# A helical minibinder for an Rrf2 family regulator

The starting design is a helical minibinder of 93 residues, and the modelling finds no reliable place for it on its target, an Rrf2 family transcriptional regulator from Hyphomicrobiales. All structures and outcomes here come from comparing computed models of the interface, not from measurement.

Target, possibly one domain of the full protein: MLTKKAKYALKALAHLANYRPGDSVGVRDIAIAENIPKKFLDTILCELRTAGFVESKMGKHGGYTLARPATDISVGDVVRVIDGTLAPISCASRSRFRACDDCRDPEHCATRLIMLDAKIALAKVLDNFNIAGMRAVSAAADGPFMWHI

Starting binder: GSKESKKVKKLASKALDEAKEKGELDFTDKSKDVALYIFVYMLNIANLESPKEADKKIIKLIKKLSKEEKKQVKELHEFAVQNFNKVINLLNQ

Structure prediction before any mutation:
């Protein structure tokens, strides 16, 4: 959960959010700008396209663009598509449940019960952020006024 | 646009006042105003709107703050970041 792959997916989407609708961005340009291995980014963008977060355009002017407004792309949903779950451990995932090798009773496992609460807390944060909000936080952090505080 | 940023500023101001009343934050009117200008800057970026010369205005206001008030702005900004999407979501309901 919260893999390097999910991080790169979010970075790619935030990069695409800087462009107007209709302006596609080449994979190589995204990879250079965000310092993501191009082959890995190709895989990520394909998965994001299948999930309906981005669109691709073929040809010499081709590339990727967001398929929805950045305000409609939930951070939590991107992570679920890329990593499959927000659960910190597999036995705390309802959609991708997998018991530990040594688990006898998941309903009474204290570790599982605590990690379900951790997943809920994480989901609350990530599902209330969108790609536009990510951009805003980053832009404020890099704002020249921050040097004067 | 401008109507939405005024609504967001009002809601953010109320949230800051409530946090101060609960003892969770401390600030002056000056440090609060700077934090609210930064919050509106964030809103404009989120909506793909130009912040215009907001950077220059925010810097000018920061330079009038005491050392303690600058520390307050840092804390208020961190609070605003944690709650940014909550405020935006309330406006869309």
């Amino acid at each position: 959960m919260l893999t390097k792959k999910a991080k790169y997916a979010l970075k790619a989407l935030a990069h695409l959010a800087n462009y107007r609708p209709g302006d596609s961005v080449g994979v190589r340009d995204i990879a250079i700008a965000e310092n993501i291995p191009k082959k890995f980014l190709d895989t990520i963008l394909c998965e994001l396209r299948t999930a309906g977060f981005v669109e691709s355009k073929m040809g010499k002017h081709g590339g990727y663009t967001l398929a929805r407004p950045a305000t409609d792309i939930s951070v939590g949903d991107v992570v679920r598509v890329i990593d499959g779950t927000l659960a910190p451990i597999s036995c705390a995932s309802r959609s991708r449940f997998r018991a530990c090798d040594d688990c006898r009773d998941p309903e009474h496992c204290a570790t599982r019960l605590i990690m379900l609460d951790a997943k809920i807390a994480l989901a609350k944060v990530l599902d209330n952020f969108n790609i536009a909000g990510m951009r805003a936080v980053s832009a404020a952090a890099d704002g020249p006024f921050m040097w004067h505080i | 646009g401008s109507k939405e940023s005024k609504k967001v500023k009002k809601l953010a101001s109320k949230a800051l006042d409530e946090a101060k009343e609960k003892g969770e934050l401390d600030f002056t009117d000056k440090s609060k105003d700077v934090a609210l200008y930064i919050f509106v800057y964030m809103l404009n970026i989120a909506n793909l709107e130009s912040p215009k010369e907001a950077d220059k205005k925010i810097i000018k206001l920061i330079k009038k703050l005491s050392k303690e008030e600058k520390k307050q702005v840092k804390e208020l900004h961190e609070f605003a970041v944690q709650n940014f999407n909550k405020v935006i979501n309330l406006l869309n309901q």

Each candidate is made from the reference, the best design so far, and compared with it. Replacements are always in the binder.

## Helices 2 and 3

Would I62->W, in helix 3, help or hurt the interaction with the target?

Prediction: Hurt. Neither the isoleucine nor the bulkier tryptophan version is reliably placed, so contacts cannot explain the difference.

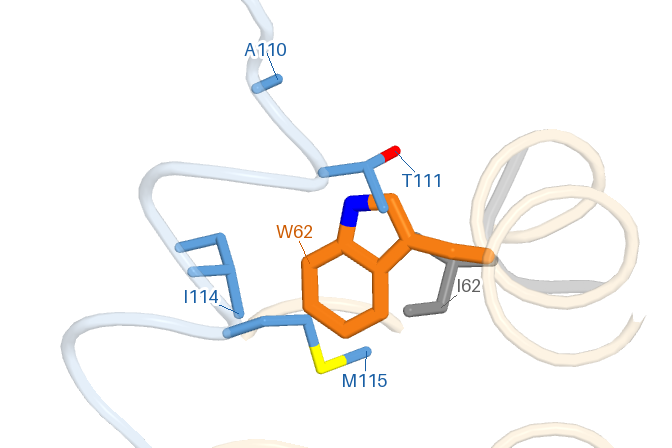
I62->W with target A110, T111, I114 and M115, showing the old side chain in gray, the new in orange and target residues in blue. Dashes in these pictures mark polar contacts in a single prediction; only those that persist from model to model count as bonds in the text.

Does pairing Y41->T in helix 2 with I62->Y make the binder stick better?

Prediction: No, modelled binding is worse. One ring is removed and another added, but placement stays uncertain and neither change can be singled out.

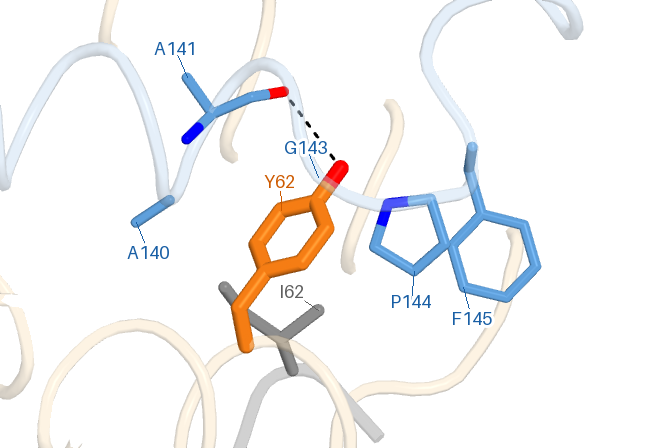
I62->Y with target A140, A141, P144 and F145.

If we swap in A46->D, in helix 2, does the binder hold on any differently?

Prediction: Yes, its expected hold weakens. A methyl group becomes an acidic side chain, with no dependable structure to show why that matters.

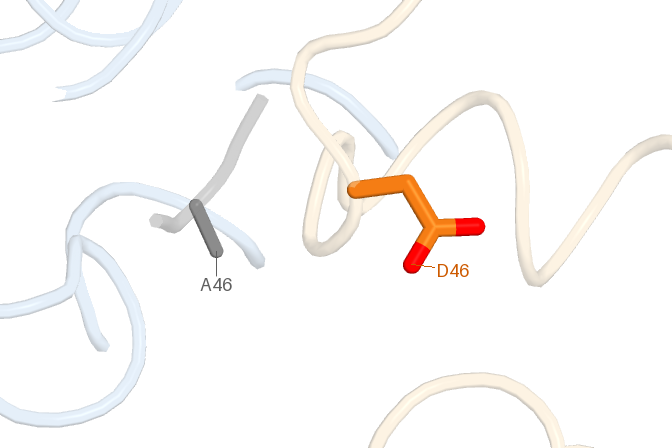
A46->D, with no target residue near enough to draw.

M42->R, also in helix 2: good idea or bad idea for binding?

Prediction: Bad idea; computed binding drops. A positive charge may be unwelcome in place of hydrophobic methionine, but there are no trustworthy contacts to check. The starting design remains the reference.

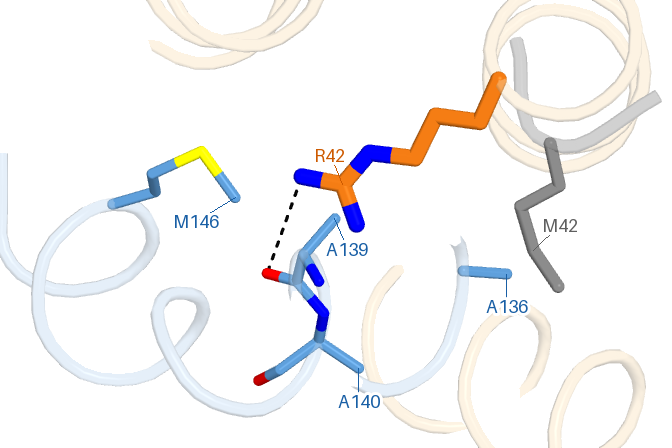
M42->R with target A136, A139, A140 and M146.

## Helix 4, positions 84 and 85

Would N85->Q help or hurt the interaction?

Prediction: Help, by a lot. The binder now takes a defined position, with Q85 lying against target N128 and F129 and hydrogen bonding to the backbone of target N130. Glutamine is one methylene longer than asparagine, which plausibly lets it reach this loop. This candidate becomes the reference.

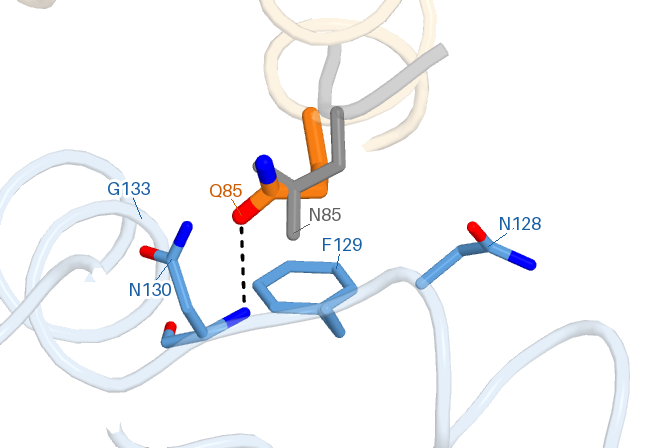
N85->Q with target N128, F129, N130 and G133.

Does Q85->F make the binder stick better?

Prediction: No, modelled binding stays roughly where it was. The ring gives up the hydrogen bond but touches target F129, G133, M134 and V137. Elsewhere, binder L48, F84 and N89 gain contacts while Y41 and I45 lose some, so gains and losses may cancel. Q85 stays.

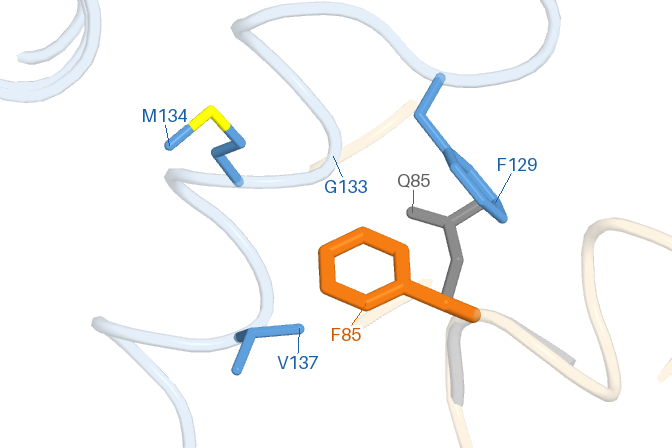
Q85->F with target F129, G133, M134 and V137.

With Q85->M, does the binder hold on any differently?

Prediction: Not really. Methionine rests on target F129 and G133, and binder F84 shifts from target G133 to V137. Since glutamine, phenylalanine and methionine fare alike, reaching target F129 seems to matter more than the hydrogen bond. The reference keeps Q85.

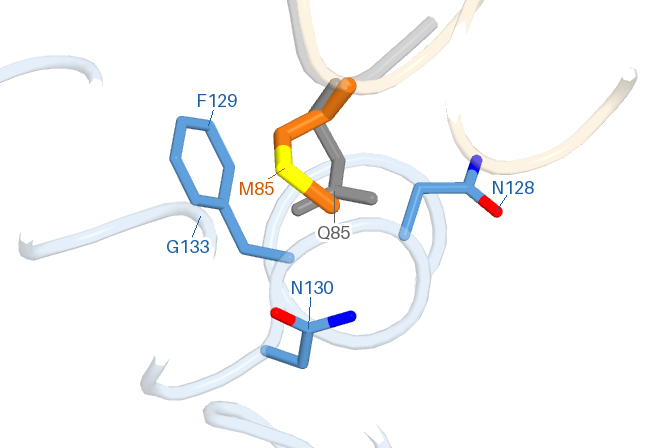
Q85->M with target N128, F129, N130 and G133.

F84->S: good idea or bad idea?

Prediction: Bad idea; expected binding falls sharply. F84 covers target G133 and A136, whose small size leaves room for a ring against the helix. Small, polar serine probably leaves that space empty, and the binder's placement becomes uncertain. F84 stays.

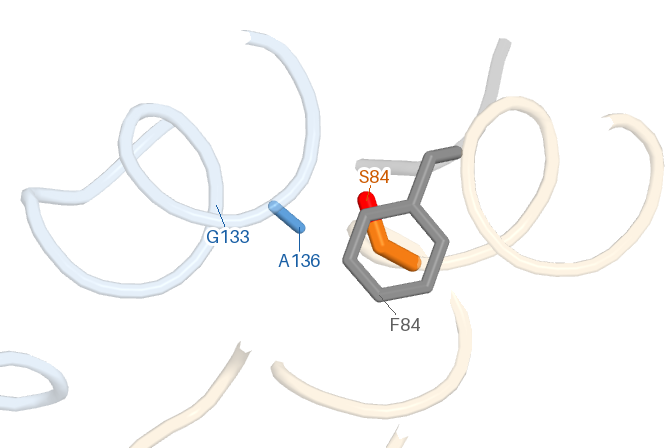
F84->S with target G133 and A136.

## The contact faces of helices 2 and 3

Would A46->Y help or hurt?

Prediction: Help, greatly. Alanine only grazes target A132, R135 and A136. Tyrosine lies against target T71, N130, A132 and G133 and hydrogen bonds to N130, while its backbone bonds to target R135. Binder F84 loses touch with target G133.

A large, neutral ring with a polar tip appears to fill this partly polar patch. The shorter, charged aspartate offers no such ring, although it is tested in a different background. This candidate becomes the reference, carrying Y46 and Q85.

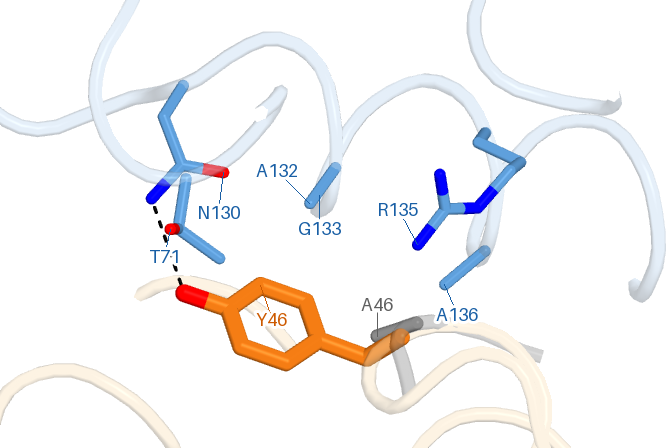
A46->Y with target T71, N130, A132, G133 and R135.

Do Y41->I and I45->W together make the binder stick better?

Prediction: No, computed binding is far worse. In the reference, Y41 spans target A139, A140, P144 and F145, while I45 sits against target R135, A136 and A139. The candidate has no dependable placement. Losing one ring, crowding in another, or both could be responsible, and neither replacement is kept.

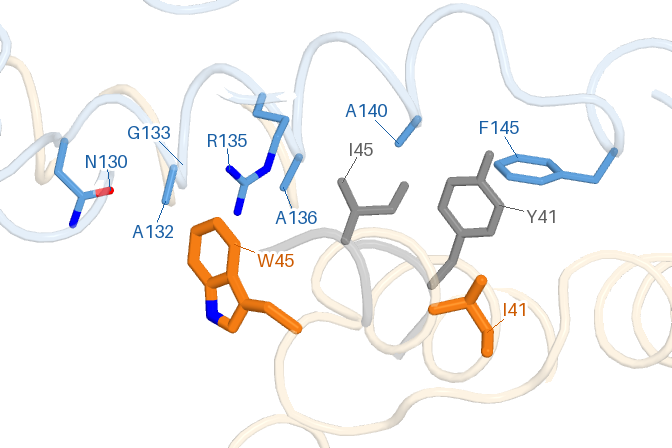
Y41->I and I45->W with target residues including R135, A136, A140 and F145.

If we swap in I59->Y, in helix 3, does the hold change?

Prediction: Yes, the binder is expected to lose much of its hold. I59 meets the rings of target F145 and H148, whereas the tyrosine version finds no settled position. A bigger side chain may not fit beside those rings. I59 stays.

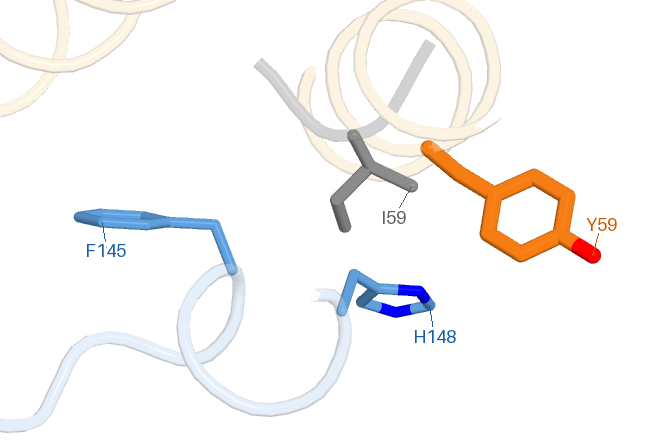
I59->Y with target F145 and H148.

M42->L: good idea or bad idea?

Prediction: Bad idea; modelled binding drops steeply. M42 lies across target A136, V137 and A140, and with leucine the complex is no longer well defined. As arginine also fares worse, the site seems to favor a chain that is both nonpolar and unbranched. M42 stays.

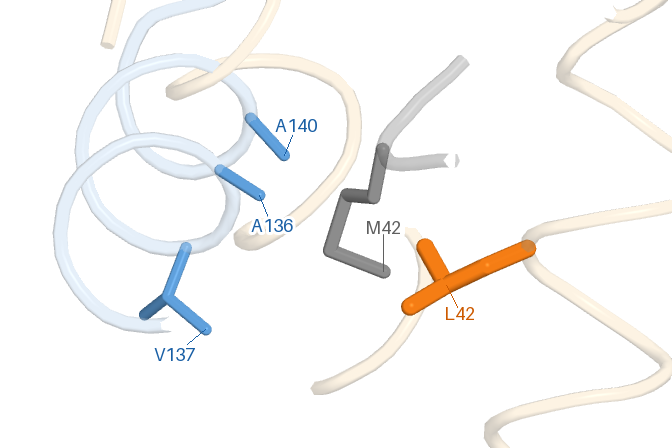
M42->L with target A136, V137 and A140.

Would I58->E, in helix 3, help or hurt?

Prediction: Hurt, badly. I58 presses against target F145, and the glutamate version cannot be placed reliably. Burying a negative charge against that nonpolar ring is probably costly. I58 stays.

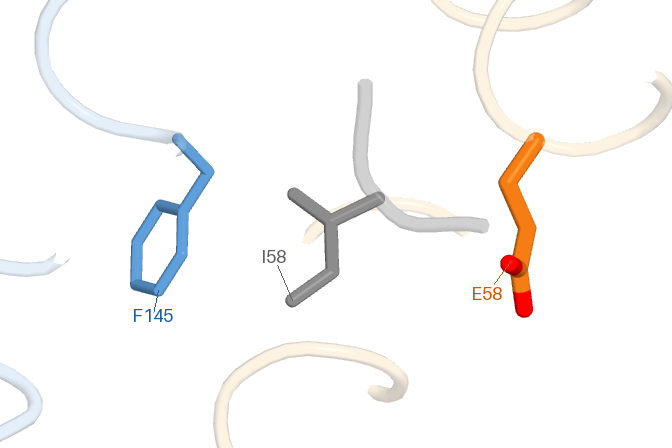
I58->E with target F145.

Does combining I45->D with I62->T make the binder stick better?

Prediction: No, expected binding is much worse. I45 touches target R135, A136 and A139, and I62 touches target H148 and I149. Both replacements trade hydrophobic surface for polar groups, and placement becomes uncertain. Either could account for the loss, and the reference is unchanged.

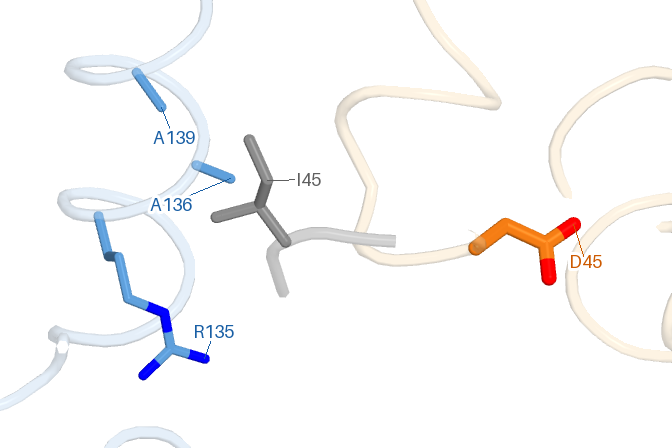
I45->D with target R135, A136 and A139.

## Helix 4 and its neighbors

With I45->V in helix 2 and H77->Y in helix 4, does the binder hold on any differently?

Prediction: Yes, it is expected to hold on better. V45 keeps isoleucine's contacts, including the hydrogen bond from its backbone to target R135. H77 bonds to the backbone of target A140 and touches target A141, F145 and M146. Y77 drops that bond and lies against target A140, F145, M146 and I149. Binder Y41 gains a hydrogen bond to the backbone of target A139, while I62 loses target I149.

The larger ring may suit this hydrophobic patch, but neither replacement is tested alone. Both enter the reference.

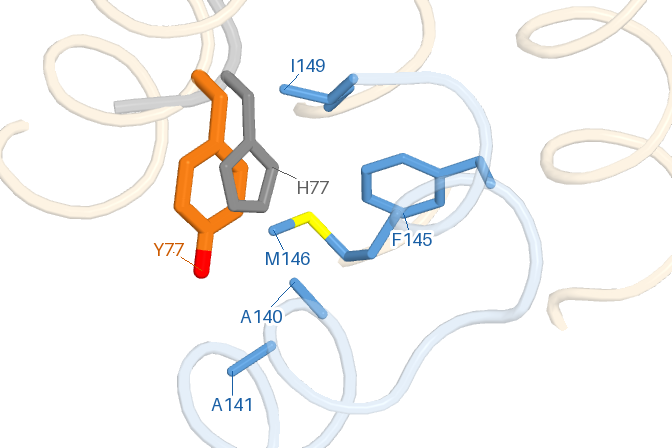
H77->Y with target A140, A141, F145, M146 and I149.

I62->N together with Q85->H: good idea or bad idea?

Prediction: Bad idea; computed binding falls a long way. I62 rests on target H148, whereas N62 hydrogen bonds to that residue's backbone and touches target I149. H85 keeps contact with target F129 and adds V125 and N128, but lacks glutamine's bond to target N130. These contacts do not readily explain so large a drop, and the two effects cannot be separated. Neither replacement is kept.

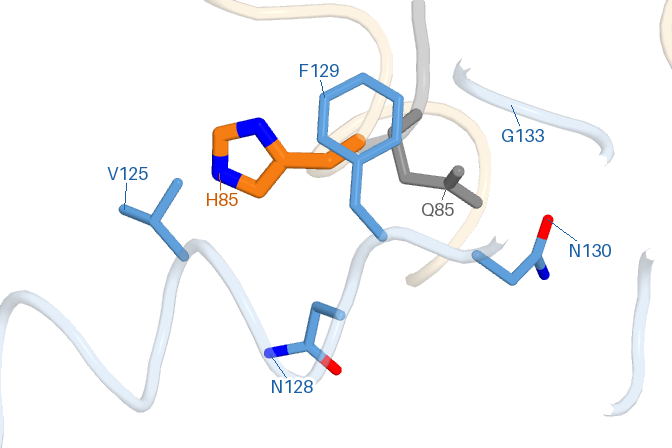
Q85->H with target V125, N128, F129 and N130.

Would V81->I, in helix 4, help or hurt?

Prediction: Hurt, severely. V81 meets target V137, and with isoleucine the binder has no reliable position. The fit may be too close for even one extra carbon. V81 stays.

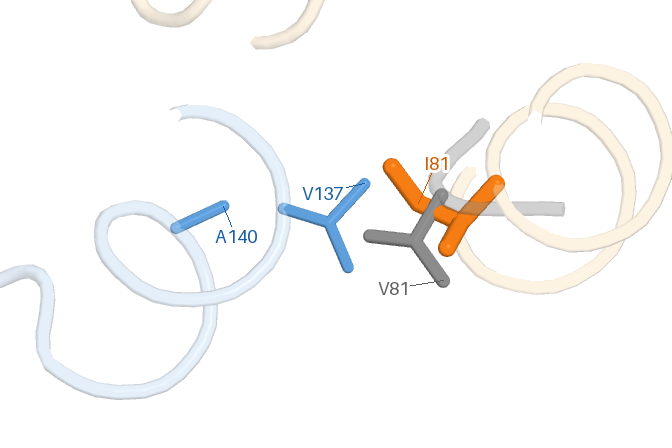
V81->I with target V137 and A140.

## The whole interface

The best design of the series carries I45->V, A46->Y, H77->Y and N85->Q. It has a confidently modelled interface and is predicted to bind far better than the start.

Final binder: GSKESKKVKKLASKALDEAKEKGELDFTDKSKDVALYIFVYMLNVYNLESPKEADKKIIKLIKKLSKEEKKQVKELYEFAVQNFQKVINLLNQ

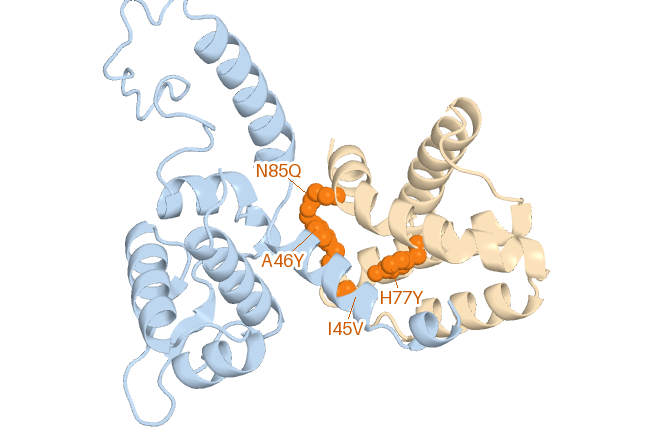
The final complex, with the target pale blue, the binder pale orange and side chains that differ from the start as orange spheres.

The predictions favor close, mostly nonpolar packing along the target helix from A132 to A141. Its small residues leave room for binder rings at Y41, Y46 and F84, with Y46 also hydrogen bonding to target N130. Near target V137, they favor flexible methionine at binder position 42 and compact valine at 81. Valine and isoleucine make the same contacts at 45. Position 85 does well with a side chain that reaches target F129, such as glutamine, methionine or phenylalanine.

Around target F145, H148 and I149, the favored binder offers aliphatic I38, I58, I59, I62 and V73, plus a ring at 77, where tyrosine is supported only in combination with V45.

The predictions argue against charge at binder positions 42, 46 and 58, a small polar residue at 84, and bulky rings at 59 or, less certainly, 62. They also discourage seemingly mild swaps beside target V137, namely leucine at 42 and isoleucine at 81, where shape appears to count as much as hydrophobicity.